Student: One tyrosine on a strand of the target meets loops from both antibody chains. What is this complex? Here are the sequences.

Target: MRSTGGGRSTYVDFVNARRERVVVYWLDWDGRRRQYRTLGPGESYRQQTYVGHPWVVTNDRGWALACFQPEPETRRAVVR

Starting antibody Fv: VH: EVQLVQSGAEVKKPGASVKVSCKASGYTFTKYDIHWVRQAPGQGLEWIGYIYPDDGDATYRRKFQGRVTMTADTSTSTVYMELSSLRSEDTAVYYCAREDYDRPIFIPFAYWGQGTLVTVSS VL: DVQVTQSPSSLSASVGDRVTITCRSSQSLGYSGNVQPLSWYLHKPGKAPQLLIYEASNRASGVPDRFSGSGSGTDFTLTISSLQPEDFATYYCQQTFSEPYTFGQGTKVEIK

The predicted pose of the binder on its target:
């Protein structure tokens, strides 16, 4: 998965519903992970992004827990 | 070559409205947000908000909510910013701007219009 | 809202001087290693602002290498290694971490 240009600006509300720390990555135009944020248990934040820009959330070992694709409307991205 | 060309200077009285245009060329108009930024005399830069031209959806800084309206005309590749209920403190140069890269958190404004002076005086 | 504050508000310098301007954010823009959504602009009267630095340390296209940026979290720096005649201007930092996307109050760099 990788980002594509020209999509509308939007938001994703990342929510860490796990008991462990998670790491939030943007997948760039080459599919490479770019680290944007680290969330402790129960933490959340709003991330500006674009439609067509996939995101991956991992545990501390880099294991993918979920992938999120932004939508035109702000959506919650809950990681369990 | 990305270009943003704005309408000419305006003189308005308090309580009136102003509508500033920003014509874009050199890129796919509908695919990038257009932001508006102003600078009052002797003051710094102030972000106003942005519009996504494809669907006309806009976000405004709270202090301008209810007074600003942004619209887009895709047939002319032009964005408009209308500011109503003008006050003397709205005297400023108004700029439109576009980001350089389409990435989160966006790369801010590599492309700017030339600016439009709006003067509000009684 | 996230506020960014510049220091100094103004300075006088000569051609060839090293100039350092700081920008402090009211809240962290990210940990070290995270993308740092802080940018620097040059602005001259009668002209549009010019992007110099994005993501704290990346030089925008066409910007001379005498301009560099550094910092993370709350403290950021723009450095001009050897000031040139065209560099006398007002400089602004801007955060794009969260709306509203606020600018610093500006730093005017004047000829001594």
């Amino acid at each position: 998965m990788r980002s594509t240009g020209g999509g509308r600006s939007t938001y994703v509300d990342f929510v860490n519903a796990r008991r462990e720390r998670v790491v939030v990555y943007w997948l760039d135009w080459d599919g490479r992970r770019r680290q944007y944020r680290t969330l402790g248990p129960g933490e959340s934040y709003r991330q500006q992004t674009y439609v067509g820009h996939p995101w991956v959330v991992t545990n501390d070992r880099g294991w993918a827990l979920a992938c999120f694709q932004p939508e035109p409307e702000t959506r919650r991205a809950v990681v369990r | 070559e990305v270009q943003l060309v704005q309408s000419g200077a305006e003189v308005k009285k308090p309580g009136a409205s102003v509508k500033v245009s920003c014509k874009a060329s050199g890129y796919t108009f509908t695919k990038y947000d257009i932001h508006w930024v102003r600078q009052a005399p002797g003051q710094g830069l102030e972000w106003i908000g942005y519009i996504y031209p494809d669907d006309g959806d806009a976000t405004y800084r709270r202090k301008f909510q209810g007074r600003v309206t942004m619209t887009a005309d895709t047939s002319t590749s032009t964005v408009y910013m209308e500011l109503s209920s003008l006050r003397s403190e709205d005297t400023a140069v108004y700029y439109c701007a576009r980001e350089d890269y389409d990435r989160p958190i966006f790369i801010p404004f590599a492309y700017w219009g030339q600016g439009t002076l709006v003067t509000v005086s009684s | 809202d996230v506020q960014v504050t510049q220091s100094p508000s103004s300075l006088s310098a000569s051609v060839g001087d090293r100039v350092t301007i700081t920008c402090r954010s009211s809240q962290s823009l990210g940990y070290s290693g995270n993308v740092q959504p802080l940018s620097w602009y040059l602005h001259k009267p009668g002209k549009a602002p010019q992007l110099l630095i994005y993501e704290a340390s990346n030089r925008a296209s066409g910007v001379p290498d005498r301009f560099s940026g550094s910092g993370s979290g709350t403290d950021f720096t723009l450095t001009i290694s050897s000031l040139q005649p065209e560099d006398f201007a007002t400089y602004y930092c801007q955060q794009t971490f969260s709306e509203p996307y606020t600018f610093g109050q500006g730093t005017k760099v004047e000829i001594k």

Tutor: The target is a von Hippel-Lindau disease tumour suppressor beta domain-containing protein from Micromonospora. That tyrosine is its Tyr36, contacted by CDR-H3 of the heavy chain and CDR-L1 of the light. Numbering runs sequentially along each chain, not by an antibody scheme. Every structure and every effect on binding here comes from computation rather than measurement.

Student: With the starting design as the parent sequence, what does light glutamate 99 to serine do?

Tutor: The predicted effect is negative. Light Glu99, in CDR-L3, hydrogen bonds to target Tyr11. Serine may be too short to reach it, but the mutant cannot be placed reliably, so its contacts are unknown.

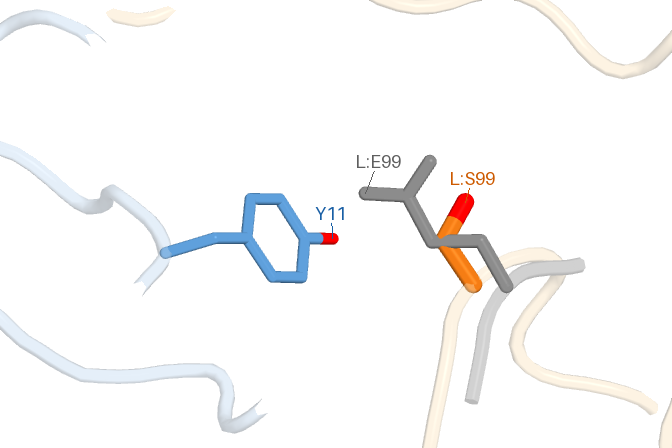
Light glutamate 99 to serine near target Tyr11, overlaid on the parent's pose, with the old side chain gray, the new one orange and target residues blue. Each close-up shows one of several predicted models, with close polar atoms joined by dashes; a bond that most other predictions lack is treated as absent in the text.

Student: And light asparagine 34 to serine?

Tutor: It underperforms in silico. This CDR-L1 asparagine hydrogen bonds to target Gln35 and the backbone of target Tyr36, and also rests against that tyrosine. A shorter side chain probably cannot do all this, though the mutant's placement is too uncertain to tell.

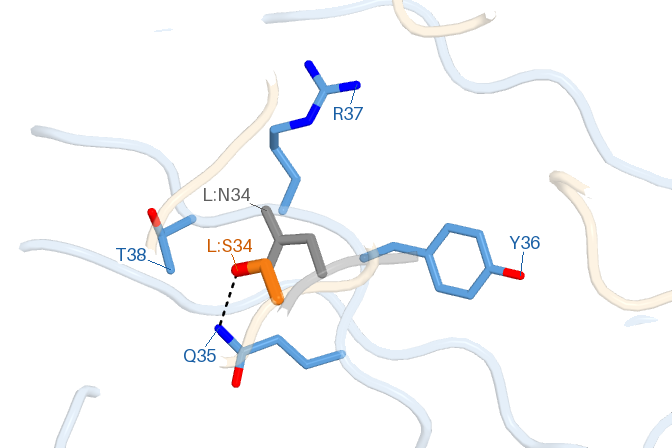
Light asparagine 34 to serine, with target Gln35, Tyr36, Arg37 and Thr38.

Student: What about heavy arginine 103 to threonine together with heavy isoleucine 105 to asparagine?

Tutor: The pair is predicted to be strongly beneficial, and this mutant becomes the parent sequence. Both sit in CDR-H3. Heavy Arg103 lies against target Trp26 but brings its positive charge near target Arg34, while threonine makes no lasting contact. Heavy Ile105 offers only a backbone hydrogen bond to target Tyr36, whereas asparagine hydrogen bonds to target Tyr36, Thr49 and His53 and nestles against Trp55. Heavy Phe106 and Ile107 gain packing too. Less repulsion and better polar pairing could both help, and this mutant cannot separate them.

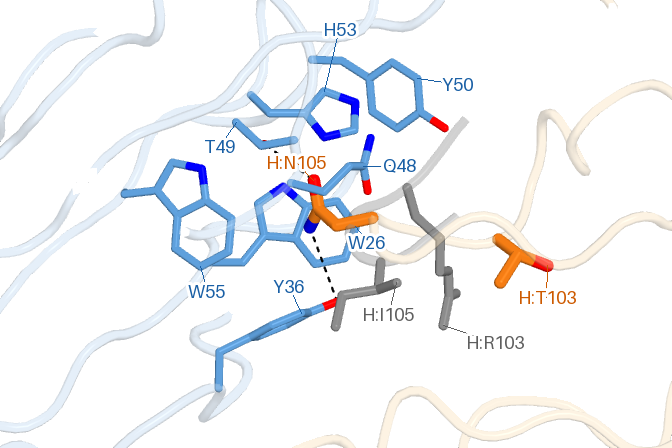
Heavy arginine 103 to threonine and isoleucine 105 to asparagine, with target Trp26, Tyr36, Thr49, His53 and Trp55.

Student: How does light glutamate 99 to valine fare?

Tutor: It underperforms by a wide margin in silico. The glutamate both touches and hydrogen bonds to target Tyr11, and valine's side chain cannot form that bond. There is no dependable structure for the mutant, but serine and valine together suggest a need for length and a hydrogen bond acceptor.

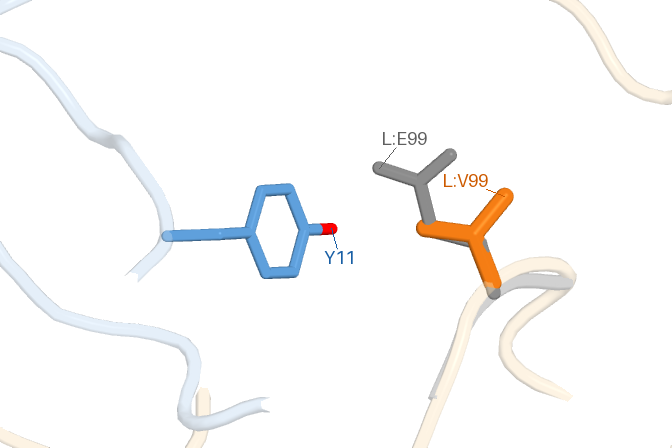
Light glutamate 99 to valine, overlaid on the parent's pose beside target Tyr11.

Student: What happens with light tyrosine 31 to glutamate?

Tutor: The predicted effect is positive, so the substitution joins the parent sequence. In CDR-L1, the tyrosine leans on target Thr38, whereas glutamate hydrogen bonds to it. A carboxylate may suit that hydroxyl better, enough to offset two lost contacts: heavy Glu99 with target Tyr50, and light Asn34 with target Arg37.

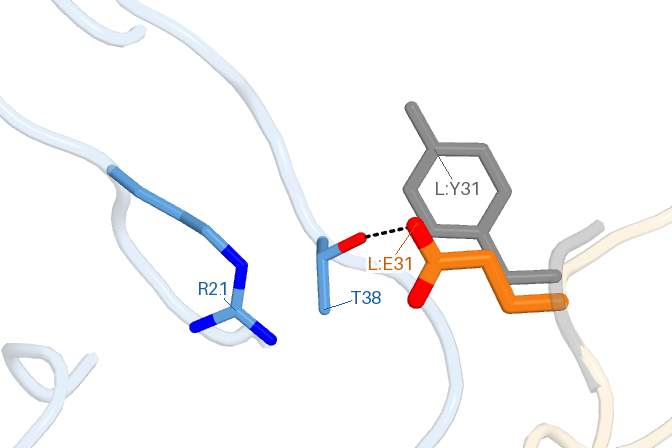
Light tyrosine 31 to glutamate, with target Arg21 and Thr38.

Student: And light glutamate 55 to tryptophan?

Tutor: That is predicted to be highly deleterious. Light Glu55, in CDR-L2, forms a salt bridge with target Arg34, while tryptophan only grazes target Trp26, Arg34 and Tyr36. Heavy Asn105 also loses its hydrogen bond to target Tyr36. The bulky ring apparently gives little in return for the charge pair.

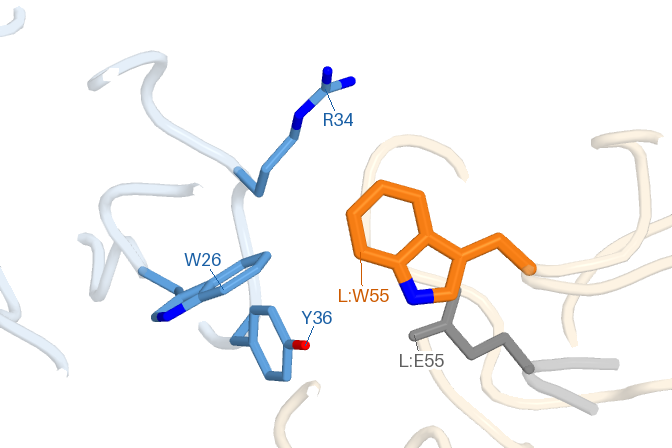
Light glutamate 55 to tryptophan, with target Trp26, Arg34 and Tyr36.

Student: What about heavy isoleucine 107 to leucine with light glycine 30 to alanine?

Tutor: The predicted effect is strongly negative. Heavy Ile107 sits against target Gln48, but leucine merely brushes target Tyr50. Light Gly30 has a faint contact with target Arg37, and alanine keeps none. The antibody shifts on the target, and heavy Asn105 loses its hydrogen bonds to target Tyr36 and Thr49. Either substitution, or both, could be responsible.

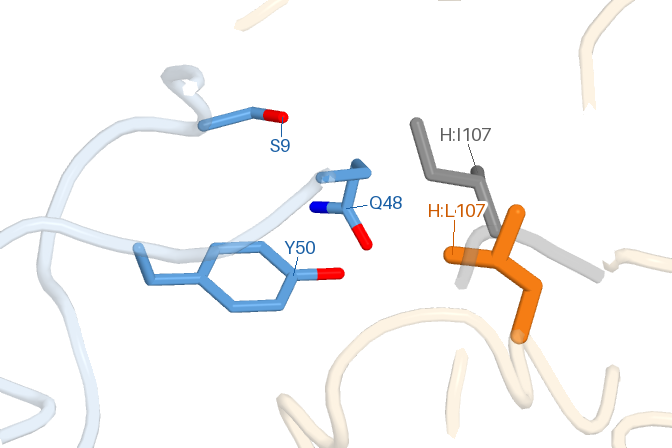
Heavy isoleucine 107 to leucine, with target Ser9, Gln48 and Tyr50.

Student: How does heavy phenylalanine 106 to leucine do?

Tutor: It underperforms the parent sequence in silico. The phenylalanine lies against target Tyr36 and Gln47, and its backbone hydrogen bonds to target Gln48. Leucine hardly reaches target Tyr36, and heavy Asn105 loses hold of that residue too. Being hydrophobic seems insufficient here.

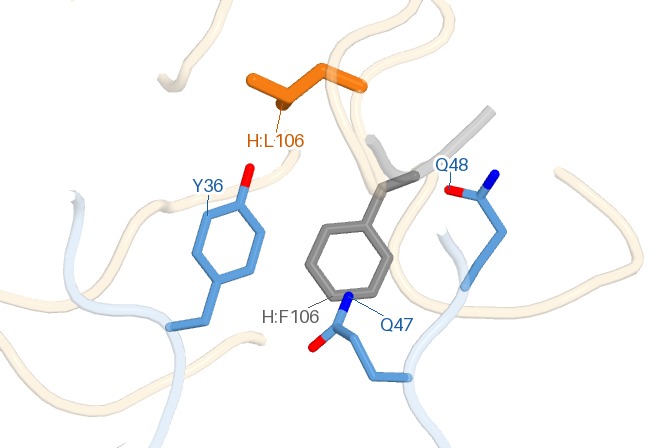
Heavy phenylalanine 106 to leucine, with target Tyr36, Gln47 and Gln48.

Student: And heavy phenylalanine 106 to proline, combined with light glutamate 99 to serine?

Tutor: The combination is predicted to be deleterious. Proline touches target Gln48 but gives up the ring's contacts and the backbone hydrogen bond, while serine lets go of target Tyr11. The antibody also settles differently. Both losses plausibly matter, but their shares are unclear.

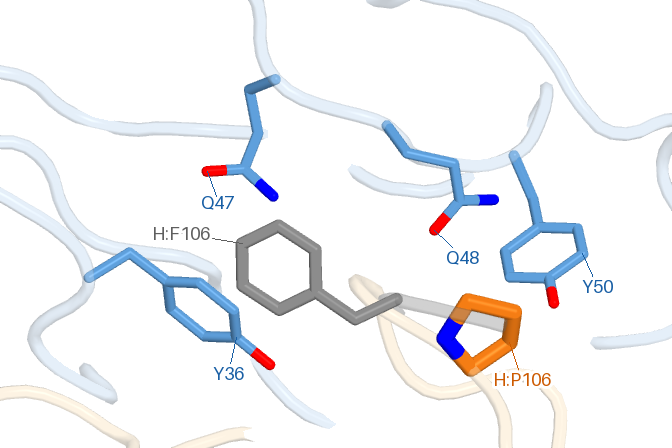
Heavy phenylalanine 106 to proline, with target Tyr36, Gln47, Gln48 and Tyr50.

Student: What does heavy isoleucine 107 to proline do?

Tutor: This mutant outperforms in silico and becomes the parent sequence. Where isoleucine packs against target Gln48, proline only skims it and target Tyr50. However, heavy Phe106 now packs against that glutamine and heavy Glu99 regains its hydrogen bond to target Tyr50, although light Tyr101 loses one to target Tyr11. Proline restricts the backbone, so it may help by shaping CDR-H3.

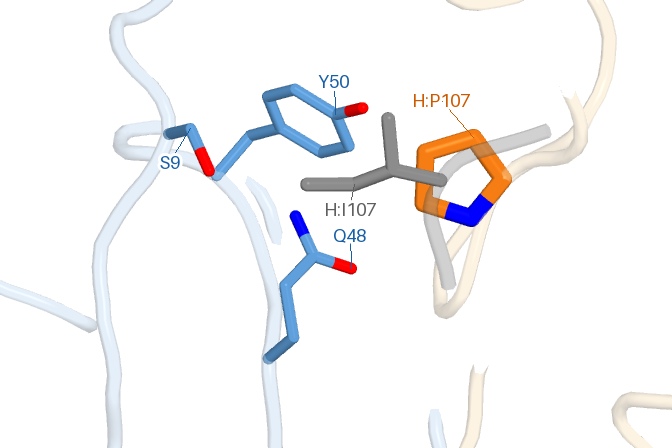
Heavy isoleucine 107 to proline, with target Ser9, Gln48 and Tyr50.

Student: What about heavy threonine 103 to arginine, the starting residue?

Tutor: The predicted effect is sharply negative. Threonine has no stable partner, whereas arginine again puts a positive charge near target Arg34, and heavy Asn105 loses its hydrogen bonds to target Tyr36 and Thr49. So heavy position 103 matters in its own right, probably through repulsion or bulk that disturbs the loop.

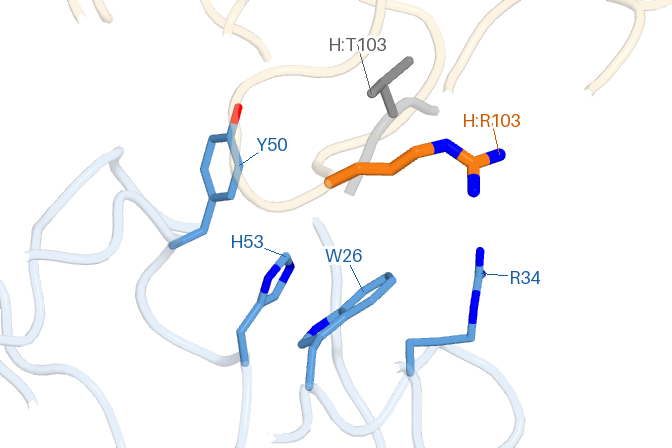
Heavy threonine 103 to arginine, with target Trp26, Arg34, Tyr50 and His53.

Student: And heavy tyrosine 101 to glutamate?

Tutor: It is predicted to be neutral, and the parent sequence stays. This CDR-H3 tyrosine only grazes target Gly6 and Trp29, and glutamate finds no steady partner, so there seems little to lose or gain.

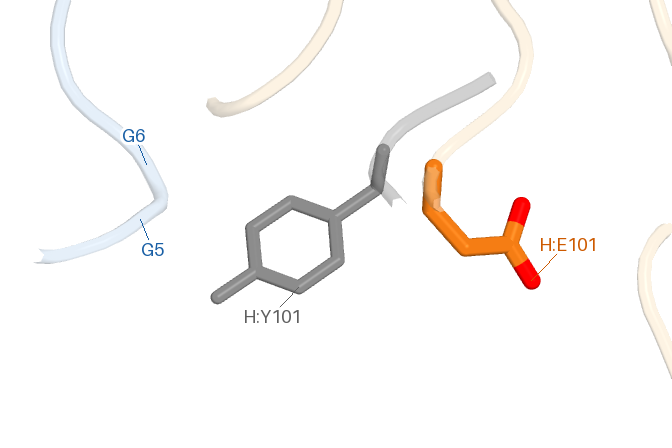
Heavy tyrosine 101 to glutamate, with target Gly5 and Gly6.

Student: How does heavy phenylalanine 106 to tyrosine compare?

Tutor: It roughly matches the parent sequence in silico and is not kept. Tyrosine preserves the packing with target Tyr36, Gln47 and Gln48, along with the backbone hydrogen bond. An added hydrogen bond to target Gln47 brings no evident benefit, perhaps because both partners must give up water to form it.

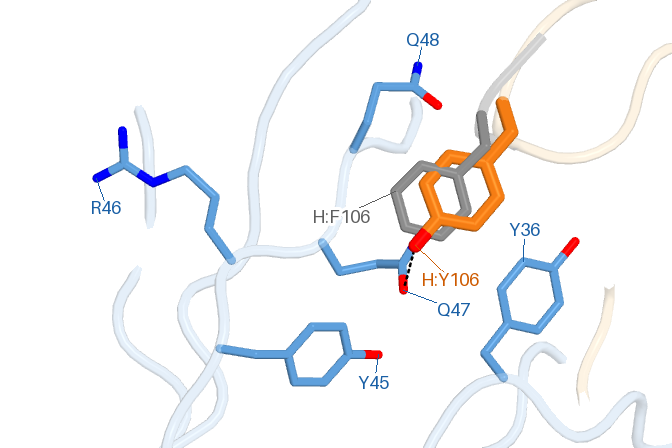
Heavy phenylalanine 106 to tyrosine, with target Tyr36, Gln47 and Gln48.

Student: And heavy phenylalanine 106 to threonine?

Tutor: That mutant underperforms badly in silico. Threonine keeps none of the phenylalanine's contacts, and neighbouring heavy Asn105 loses its hydrogen bonds to target Tyr36 and Thr49. An aromatic ring may both cover this surface and steady its neighbour.

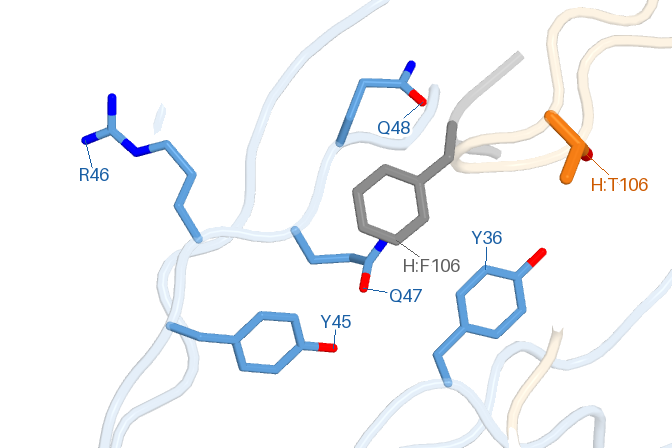
Heavy phenylalanine 106 to threonine, with target Tyr36, Gln47 and Gln48.

Student: What happens with heavy glutamate 99 to leucine?

Tutor: The predicted effect is neutral, so the parent sequence is unchanged. This CDR-H3 glutamate touches and hydrogen bonds to target Tyr50, which leucine scarcely meets. Heavy Asn105 loses hydrogen bonds to target Tyr36 and His53. New contacts may compensate: heavy Tyr101 and Pro104 reach target Trp29, and that proline's backbone hydrogen bonds to target Tyr50.

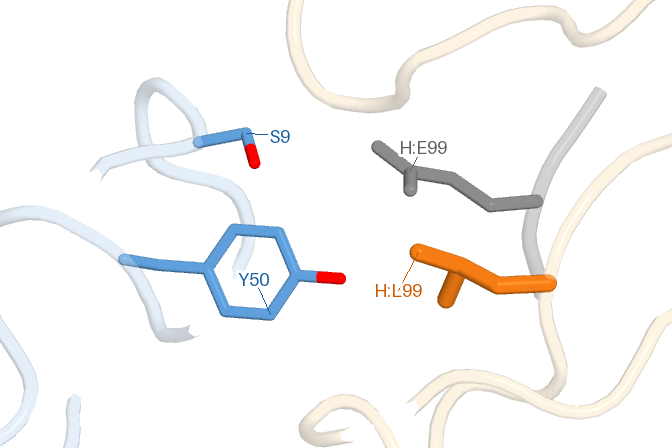
Heavy glutamate 99 to leucine, with target Ser9 and Tyr50.

Student: What about light valine 35 to glycine?

Tutor: It is predicted to be strongly deleterious. The hydrogen bond between this CDR-L1 backbone and that of target Gln35 survives, but valine's packing against target Tyr36 disappears, as does the salt bridge from light Glu55 to target Arg34. Glycine probably leaves a gap and loosens the loop.

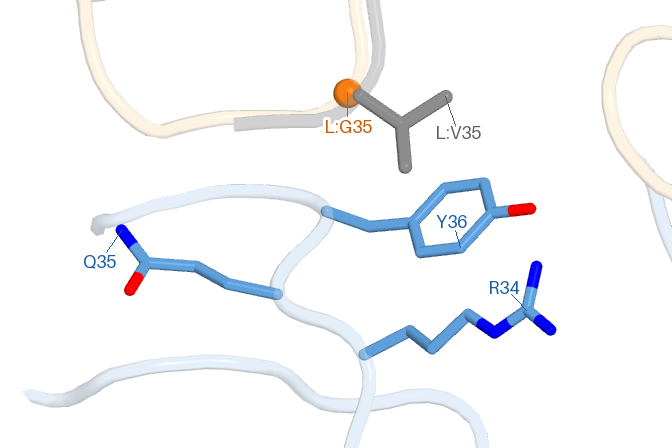
Light valine 35 to glycine, with target Arg34, Gln35 and Tyr36.

Student: And heavy phenylalanine 106 to proline on its own?

Tutor: In silico, it greatly underperforms the parent sequence, which now has proline at heavy 107. Contact with target Gln48 remains, but packing with target Tyr36 and Gln47 goes. So does the backbone hydrogen bond, consistent with proline lacking an amide hydrogen. Heavy Asn105 again loses its bonds to target Tyr36 and Thr49.

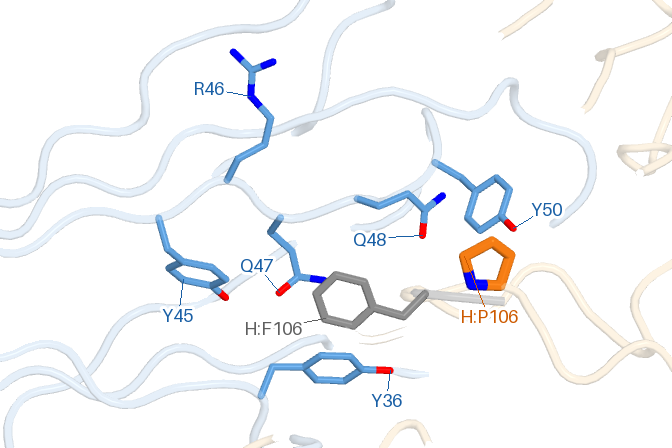
Heavy phenylalanine 106 to proline, with target Tyr36, Gln47, Gln48 and Tyr50.

Student: How does light phenylalanine 97 to glutamine fare?

Tutor: The predicted effect is negative. This CDR-L3 ring rests on target Arg37 and Tyr45, while glutamine only hydrogen bonds to the arginine. That bond seems to be worth less than the broad contact of a flat ring.

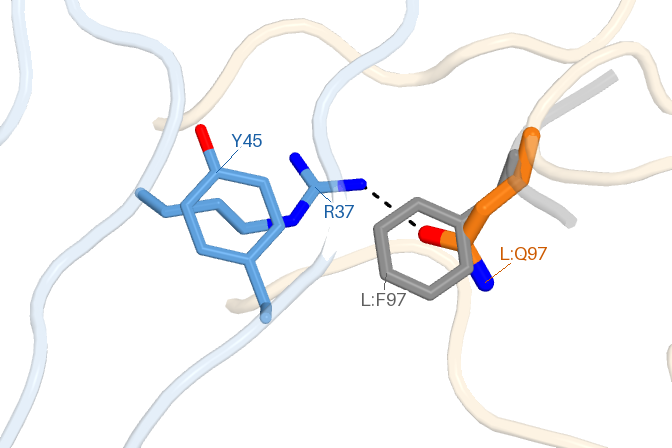
Light phenylalanine 97 to glutamine, with target Arg37 and Tyr45.

Student: Which sequence ranks best overall?

Tutor: The one carrying heavy Thr103, Asn105 and Pro107 with light Glu31. It far outperforms the starting design in silico, and its interface is predicted with confidence.

Best design: VH: EVQLVQSGAEVKKPGASVKVSCKASGYTFTKYDIHWVRQAPGQGLEWIGYIYPDDGDATYRRKFQGRVTMTADTSTSTVYMELSSLRSEDTAVYYCAREDYDTPNFPPFAYWGQGTLVTVSS VL: DVQVTQSPSSLSASVGDRVTITCRSSQSLGESGNVQPLSWYLHKPGKAPQLLIYEASNRASGVPDRFSGSGSGTDFTLTISSLQPEDFATYYCQQTFSEPYTFGQGTKVEIK

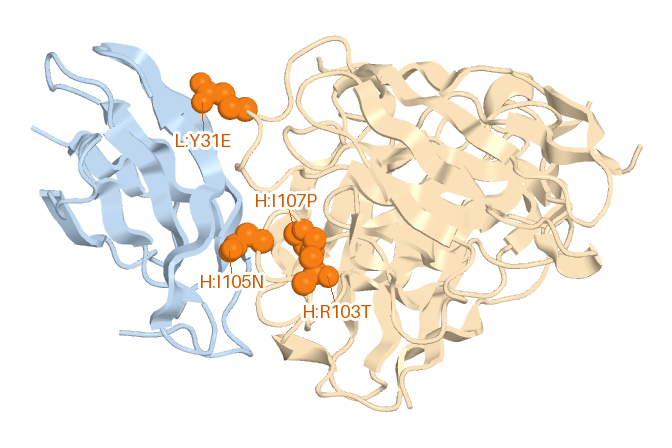
The whole final complex, with the target pale blue, the antibody pale orange and side chains that differ from the start as orange spheres.

Student: So what does this target want from a binder?

Tutor: The predictions favor surrounding target Tyr36 with both chains. On the heavy side, that means an aromatic ring at 106, either phenylalanine or tyrosine, and proline at 107. They also favor small, uncharged threonine at heavy 103 alongside hydrogen bonding asparagine at heavy 105, though the asparagine is never assessed alone. On the light side, Asn34 supplies hydrogen bonding and Val35 hydrophobic packing.

Around that core, they favor light Phe97 against target Arg37 and Tyr45, and acidic side chains with specific partners. Light Glu55 pairs with target Arg34 and light Glu99 with target Tyr11. Light Glu31 meets target Thr38 and, in the final model, forms a salt bridge with target Arg21. Heavy Asp55 and Asp57 pair with target Arg8, but are never varied. Heavy 99 and 101 each tolerate the one replacement tried.

The predictions disfavor arginine at heavy 103 near target Arg34, a nonaromatic residue at heavy 106, glycine at light 35, and giving up the glutamate at light 55 or 99.